User: The target is a pentapeptide repeat-containing protein from Ceratodon purpureus: MCNFSNDMTNLKGKTLSSALMSDAKFDGADMTAVIMSKAYAVGASFKGTIFRNAVVDRVAFDKSDMRGVQFISTVLISGSTFEGANLEGASFEEALIGYVDIQKLCRNATLPEESRIDLACKP

The starting nanobody, numbered sequentially along its chain, is: QVQLQESGGGLVQAGGSLRLSCAASGSISTIPMNTWYRQAPGKQREWVATMSYKGRADYASSVEGRFTLSRDNAKNTVYLQMNSLKPEDTAVYYCNLLDLRGDYWGQGTQVTVSS

Advisor: The structures and outcomes discussed here come from a computational model, so they are plausible but have not been checked by experiment.

User: The first trial is S52H in the binder's CDR2, where the serine only grazes the target's N53 and S73. What happens?

Advisor: Predicted affinity decreases sharply. The model cannot place this variant with confidence, perhaps because a histidine ring needs more room than the serine's position offers. The starting design remains the parent.

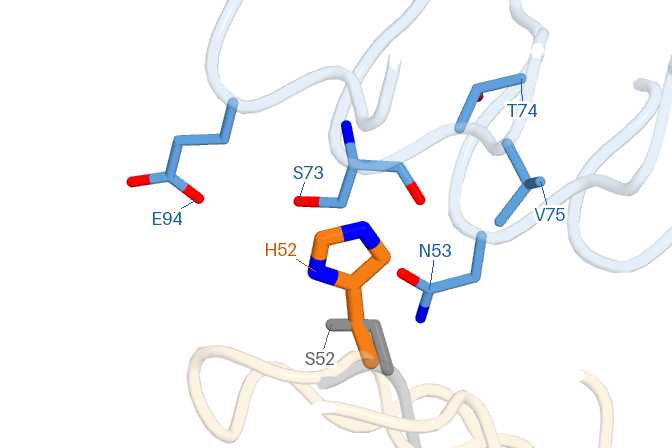
S52H near the target's N53 and S73, with the old side chain gray, the new one orange and target residues blue. In every panel, a dashed line is a polar contact in that particular model; the text goes by what most predictions agree on, which may be fewer bonds.

User: What about L98Y in CDR3? The leucine rests against the target's V55.

Advisor: Predicted affinity hardly moves. The tyrosine keeps V55 and hydrogen bonds to the target's D57, while the binder's I31 meets the target's L96. The added contacts bring no clear benefit, and the swap is not kept.

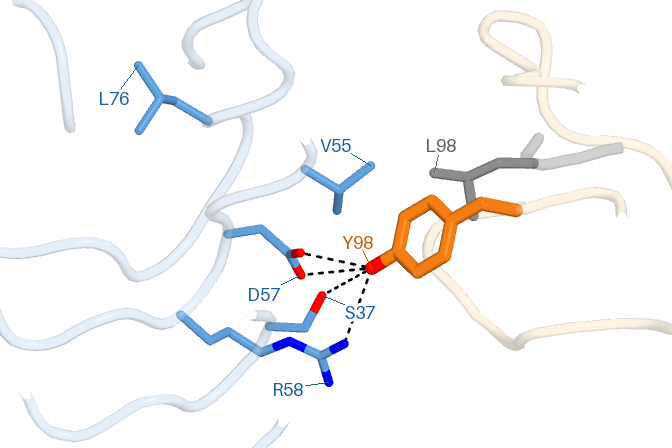
L98Y with the target's V55 and D57.

User: And S52Q, at the serine lying lightly against the target's N53 and S73?

Advisor: This is expected to be a much weaker binder, with no reliable pose. Glutamine is flexible but still larger than serine, which again suggests limited space.

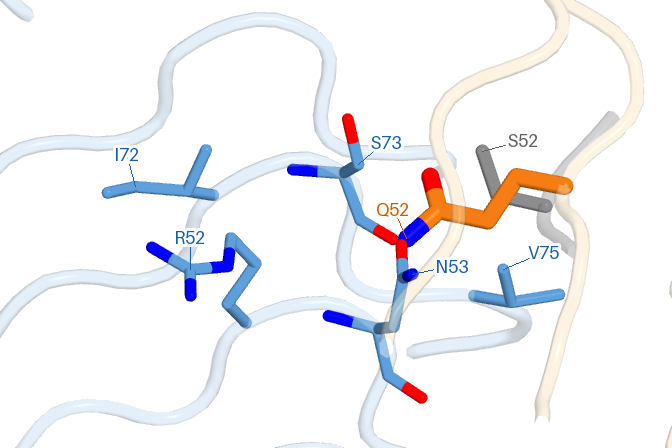
S52Q laid onto the parent's pose, near the target's N53 and S73.

User: L100P changes a CDR3 leucine that has no steady contact with the target. How does it fare?

Advisor: Predicted affinity stays about level. The proline reaches the target's I77, but the binder's R56 now sits near the target's R52, another positive charge. The two effects may offset each other, and the parent stands.

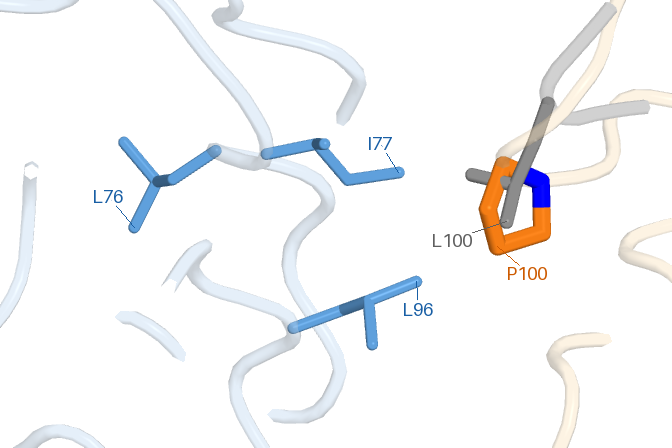
L100P with the target's L76, I77 and L96.

User: Next is P32T+Y53V. P32, in CDR1, has no steady contact, while Y53, in CDR2, touches the target's L96 and hydrogen bonds to the backbone of its E94.

Advisor: The pair is expected to be a weaker binder, and its pose is uncertain. Valine cannot make the tyrosine's side-chain hydrogen bond, and replacing proline may loosen CDR1. Either could be responsible.

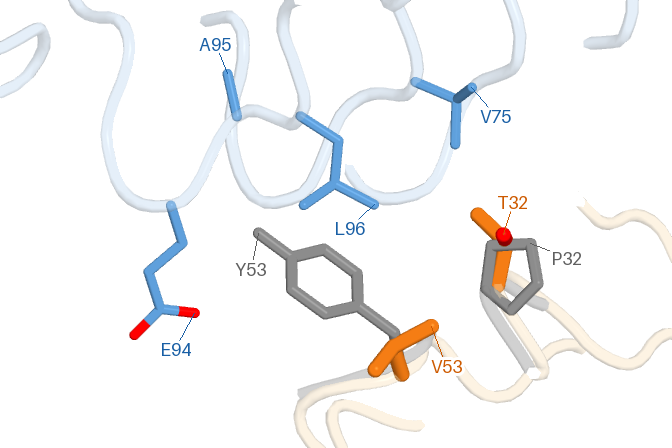
P32T+Y53V with the target's V75, E94 and L96.

User: What does P32S+D58G do? P32 has no lasting contact. D58, in CDR2, touches the target's T32, forms a salt bridge with its R52 and hydrogen bonds to its N53.

Advisor: Predicted affinity decreases greatly, and no dependable pose emerges. Glycine removes the carboxylate that serves both polar partners. That is a likely cause, though P32S may contribute.

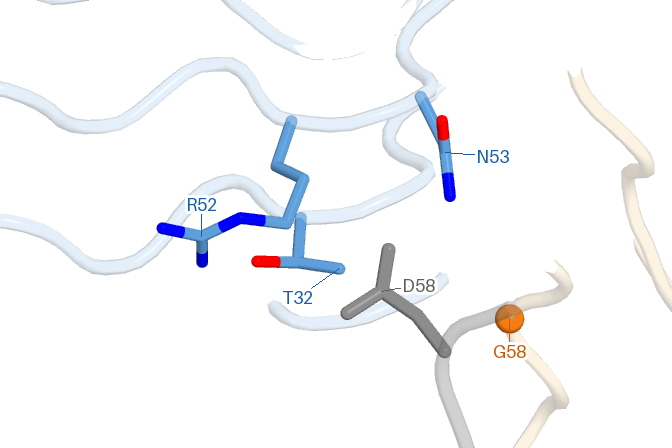
D58G with the target's T32, R52 and N53.

User: How about M33L in CDR1? The methionine lies against the target's N53 and V75.

Advisor: This is expected to be a stronger binder, and it becomes the parent. Leucine keeps N53 but loses the V75 contact in this model, so the contacts do not explain the gain. A shorter, less flexible hydrophobic side chain may be easier to settle here.

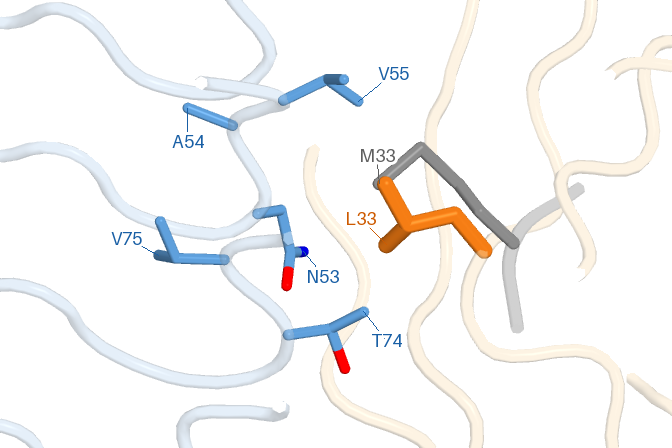
M33L with the target's N53, V55 and V75.

User: Now Y53F+L98W. In this parent, Y53 touches the target's L96, and L98 touches its V55.

Advisor: There is a large decrease in predicted affinity. F53 spreads over the target's S73, V75 and L96, and W98 covers V55 and V75. The binder's T50 shifts from the target's N53 to A33, while its S52 hydrogen bonds to N53. The bulky tryptophan or the missing hydroxyl may unsettle the fit despite the extra contacts. Neither swap is kept.

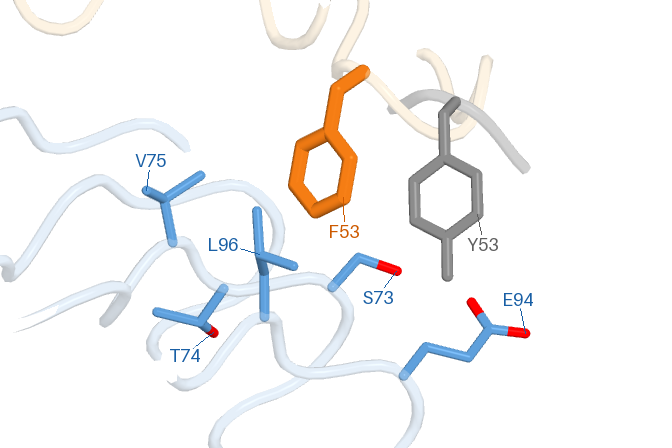
Y53F with the target's S73, V75 and L96.

User: D99T replaces a CDR3 aspartate that makes no steady target contact. What is the result?

Advisor: Predicted affinity increases, so D99T joins M33L in the parent. The threonine makes no steady contact either. Removing a charge or changing the loop's preferred shape might help, but the contacts offer no explanation.

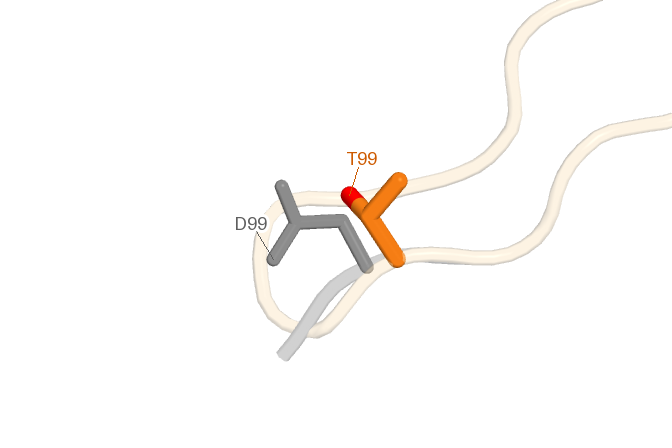
D99T, with no target residue close enough to be drawn.

User: What about S52G+R56K? S52 brushes the target's N53 and S73. R56, in CDR2, forms salt bridges with the target's E93 and E94, hydrogen bonds to S73, and lies against I72 and the like-charged R52. Its backbone also hydrogen bonds to N53.

Advisor: Predicted affinity decreases. G52 just grazes N53, and K56 keeps only the backbone bond and the E94 salt bridge. The binder's D58 fits less closely against the target's R52, and its Y59 loses a backbone hydrogen bond to the target's K12. Lysine probably cannot span as many partners as arginine, though the glycine's share is unclear from this pair.

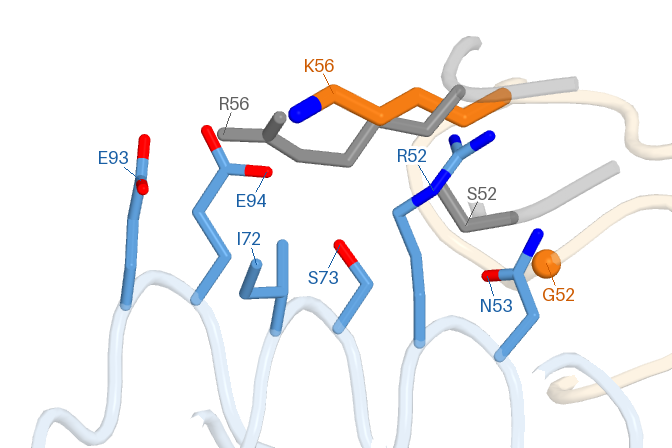
S52G+R56K with the target's N53, S73, E93 and E94.

User: Then L33F+K54V. L33 now touches both N53 and V75 on the target, and K54, in CDR2, rests against its E94.

Advisor: The variant is expected to be a far weaker binder, and the model finds no convincing pose. Phenylalanine may crowd position 33, while valine removes a positive charge beside the acidic E94. The trial does not separate the two.

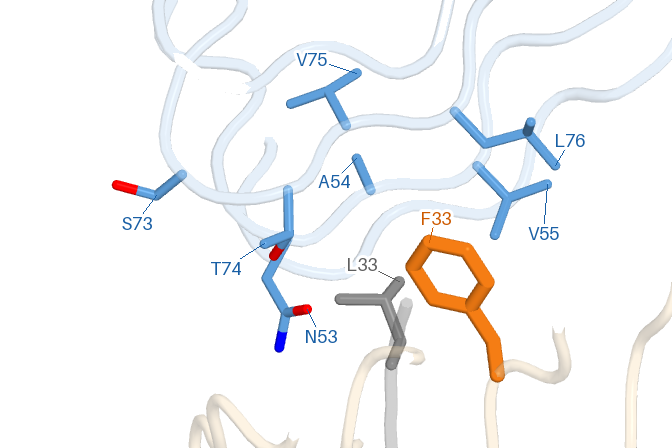
L33F with the target's N53, V55 and V75.

User: What does D58F do alone? The aspartate contacts the target's T32, pairs with R52 and hydrogen bonds to N53.

Advisor: Predicted affinity decreases steeply, with no trustworthy pose. A large nonpolar ring can supply neither the salt bridge nor the hydrogen bond. Together with the earlier glycine variant, this suggests the site needs the aspartate's polar chemistry.

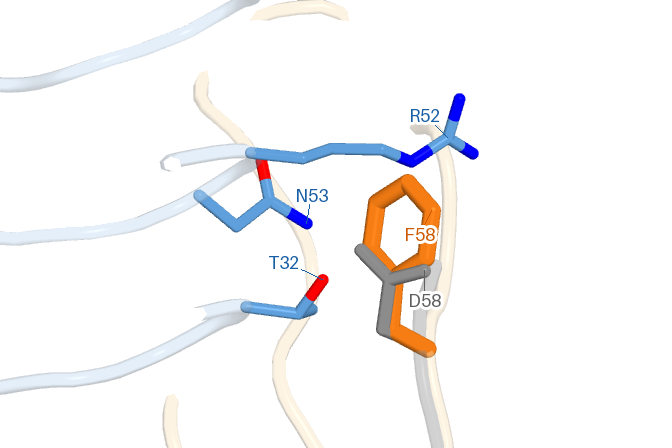
D58F laid onto the parent's pose, with the target's T32, R52 and N53.

User: How does L98Y fare in this parent, where the leucine touches the target's V55 and V75?

Advisor: Once more, predicted affinity is essentially unchanged. Tyrosine keeps V55 and gives up V75 for a hydrogen bond to the target's D57, apparently an even exchange. The parent keeps leucine.

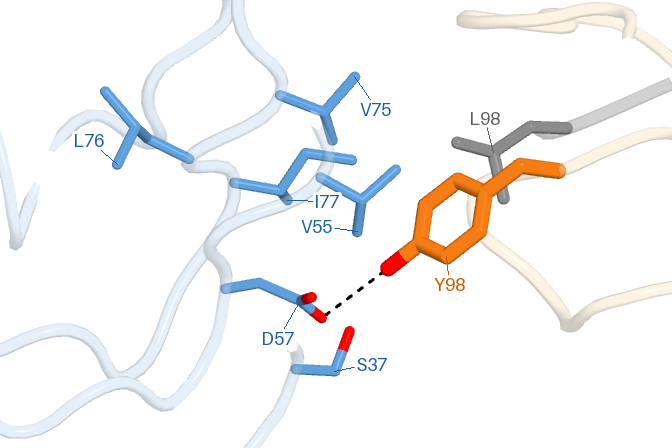
L98Y with the target's V55, D57 and V75.

User: And R56K by itself? The arginine engages the target's R52, N53, I72, S73, E93 and E94.

Advisor: A much weaker binder is expected. Lysine keeps the backbone bond to N53 and stays against the like-charged R52, but loses I72, S73 and both salt bridges. The binder's Y59 also loses its bond to the target's K12. Positive charge alone seems insufficient without arginine's broad guanidinium group. The decrease was milder alongside S52G, so that glycine may help accommodate lysine.

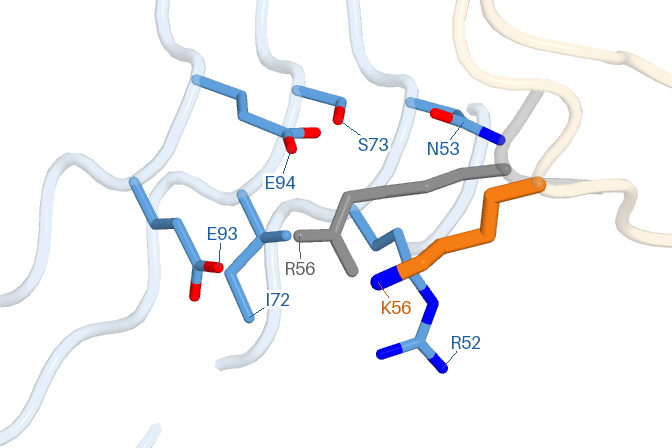
R56K with the target's R52, S73, E93 and E94.

User: Next comes T50N+R56N. T50, in CDR2, touches the target's N53, and R56 has that same network, including the salt bridges to E93 and E94.

Advisor: Predicted affinity decreases. N50 touches the target's A33 and hydrogen bonds to both the backbone and side chain of N53. N56 retains only its backbone bond to N53, and the binder's D58 sits less snugly against the target's R52. The new bonds may partly compensate for losing arginine, but neither swap is isolated here.

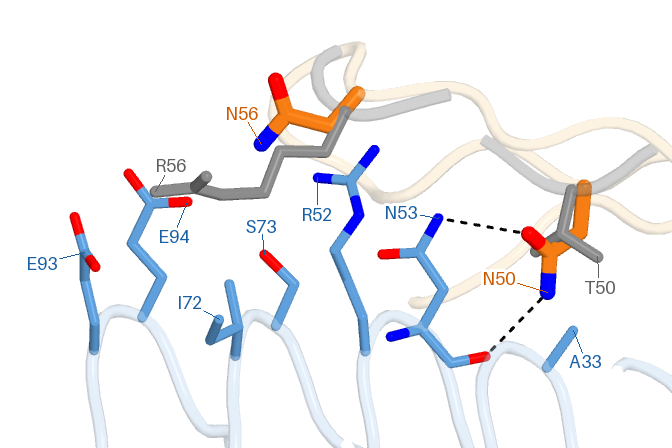
T50N+R56N with the target's A33, N53, E93 and E94.

User: What about R56Q, at the arginine linking the target's S73, E93 and E94?

Advisor: It is expected to be a considerably weaker binder. Glutamine holds only the contact with the target's R52 and the backbone bond to N53. The binder's D58 again loosens against R52, and Y59 lets go of the target's K12. Escaping the like-charge repulsion apparently cannot repay the lost salt bridges and hydrogen bonds.

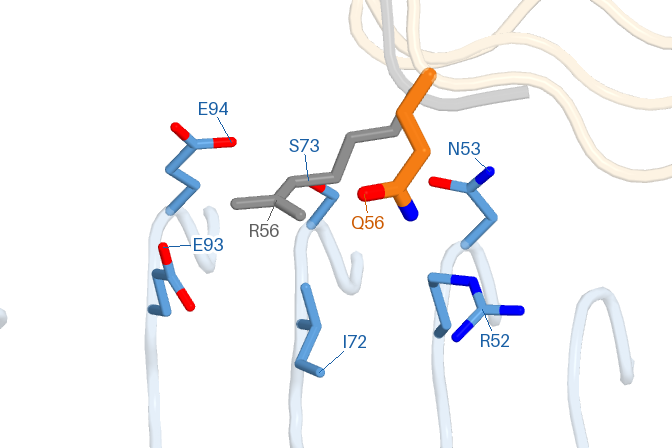
R56Q with the target's R52, N53, E93 and E94.

User: P32K+L33F changes two CDR1 residues. In this parent, P32 touches the target's L96, and L33 touches its N53 and V75.

Advisor: Predicted affinity decreases heavily, and the binder cannot be placed with confidence. Both variants carrying F33 behave this way, which points to crowding by the ring, although each includes a second swap.

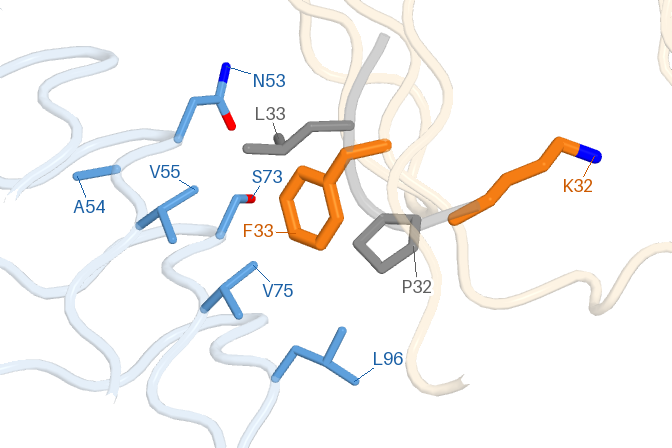
P32K+L33F with the target's N53, V75 and L96.

User: And I31K+P32Y, also in CDR1? I31 has no steady contact, while P32 rests on the target's L96.

Advisor: This pair is expected to be a stronger binder and is carried forward. K31 takes over the contact with L96, probably through its hydrocarbon stem, while Y32 has no steady partner. In CDR3, L98 gains the target's I77, and L100 gains its L96 and I97. The binder's R56 no longer has its charge close to the target's R52, though Y59 loses its bond to K12. The loops may settle better onto the hydrophobic patch, but neither swap can be credited alone.

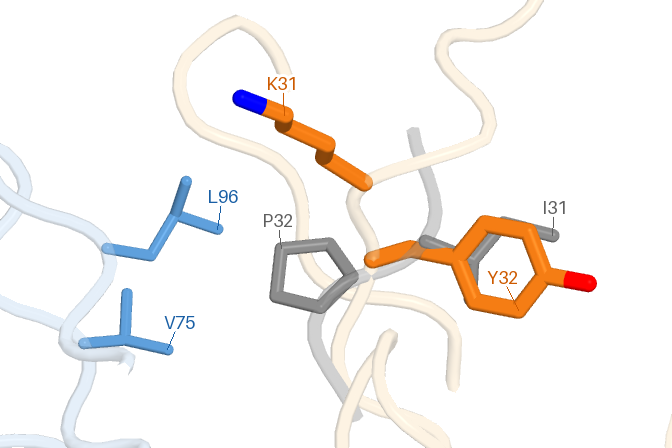
I31K+P32Y with the target's V75 and L96.

User: Which design comes out best overall?

Advisor: The one carrying I31K+P32Y+M33L+D99T. It is expected to be a much stronger binder than the start, and its interface is modelled with confidence.

Its sequence is: QVQLQESGGGLVQAGGSLRLSCAASGSISTKYLNTWYRQAPGKQREWVATMSYKGRADYASSVEGRFTLSRDNAKNTVYLQMNSLKPEDTAVYYCNLLTLRGDYWGQGTQVTVSS

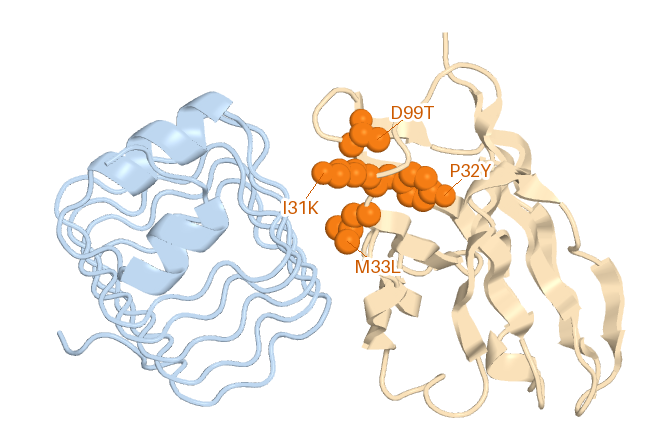
The final complex, with the target pale blue, the binder pale orange and side chains that differ from the start as orange spheres.

User: What does this target want from a binder?

Advisor: The predictions favor a polar core in CDR2. Arginine at binder position 56 joins the target's S73, E93 and E94, and aspartate at 58 pairs with its R52 and N53. Beside them, the binder's T50 meets the target's N53 and K54 meets E94. The framework's W47 covers the target's K12, G13 and A33, though it is never varied.

Next to that core, the predictions favor moderately sized hydrophobic side chains. Leucines at 33, 98 and 100, together with K31, cover the target's V55, V75, I77, L96 and I97. Tyrosine at 98 and proline at 100 are tolerated in earlier parents without gain, and threonine is preferred over aspartate at 99 despite making no steady contact.

They argue against replacing R56, even with lysine, removing D58 or enlarging S52. Phenylalanine at 33, tryptophan at 98 and the loss of Y53 also look unfavorable, although that evidence comes only from paired swaps.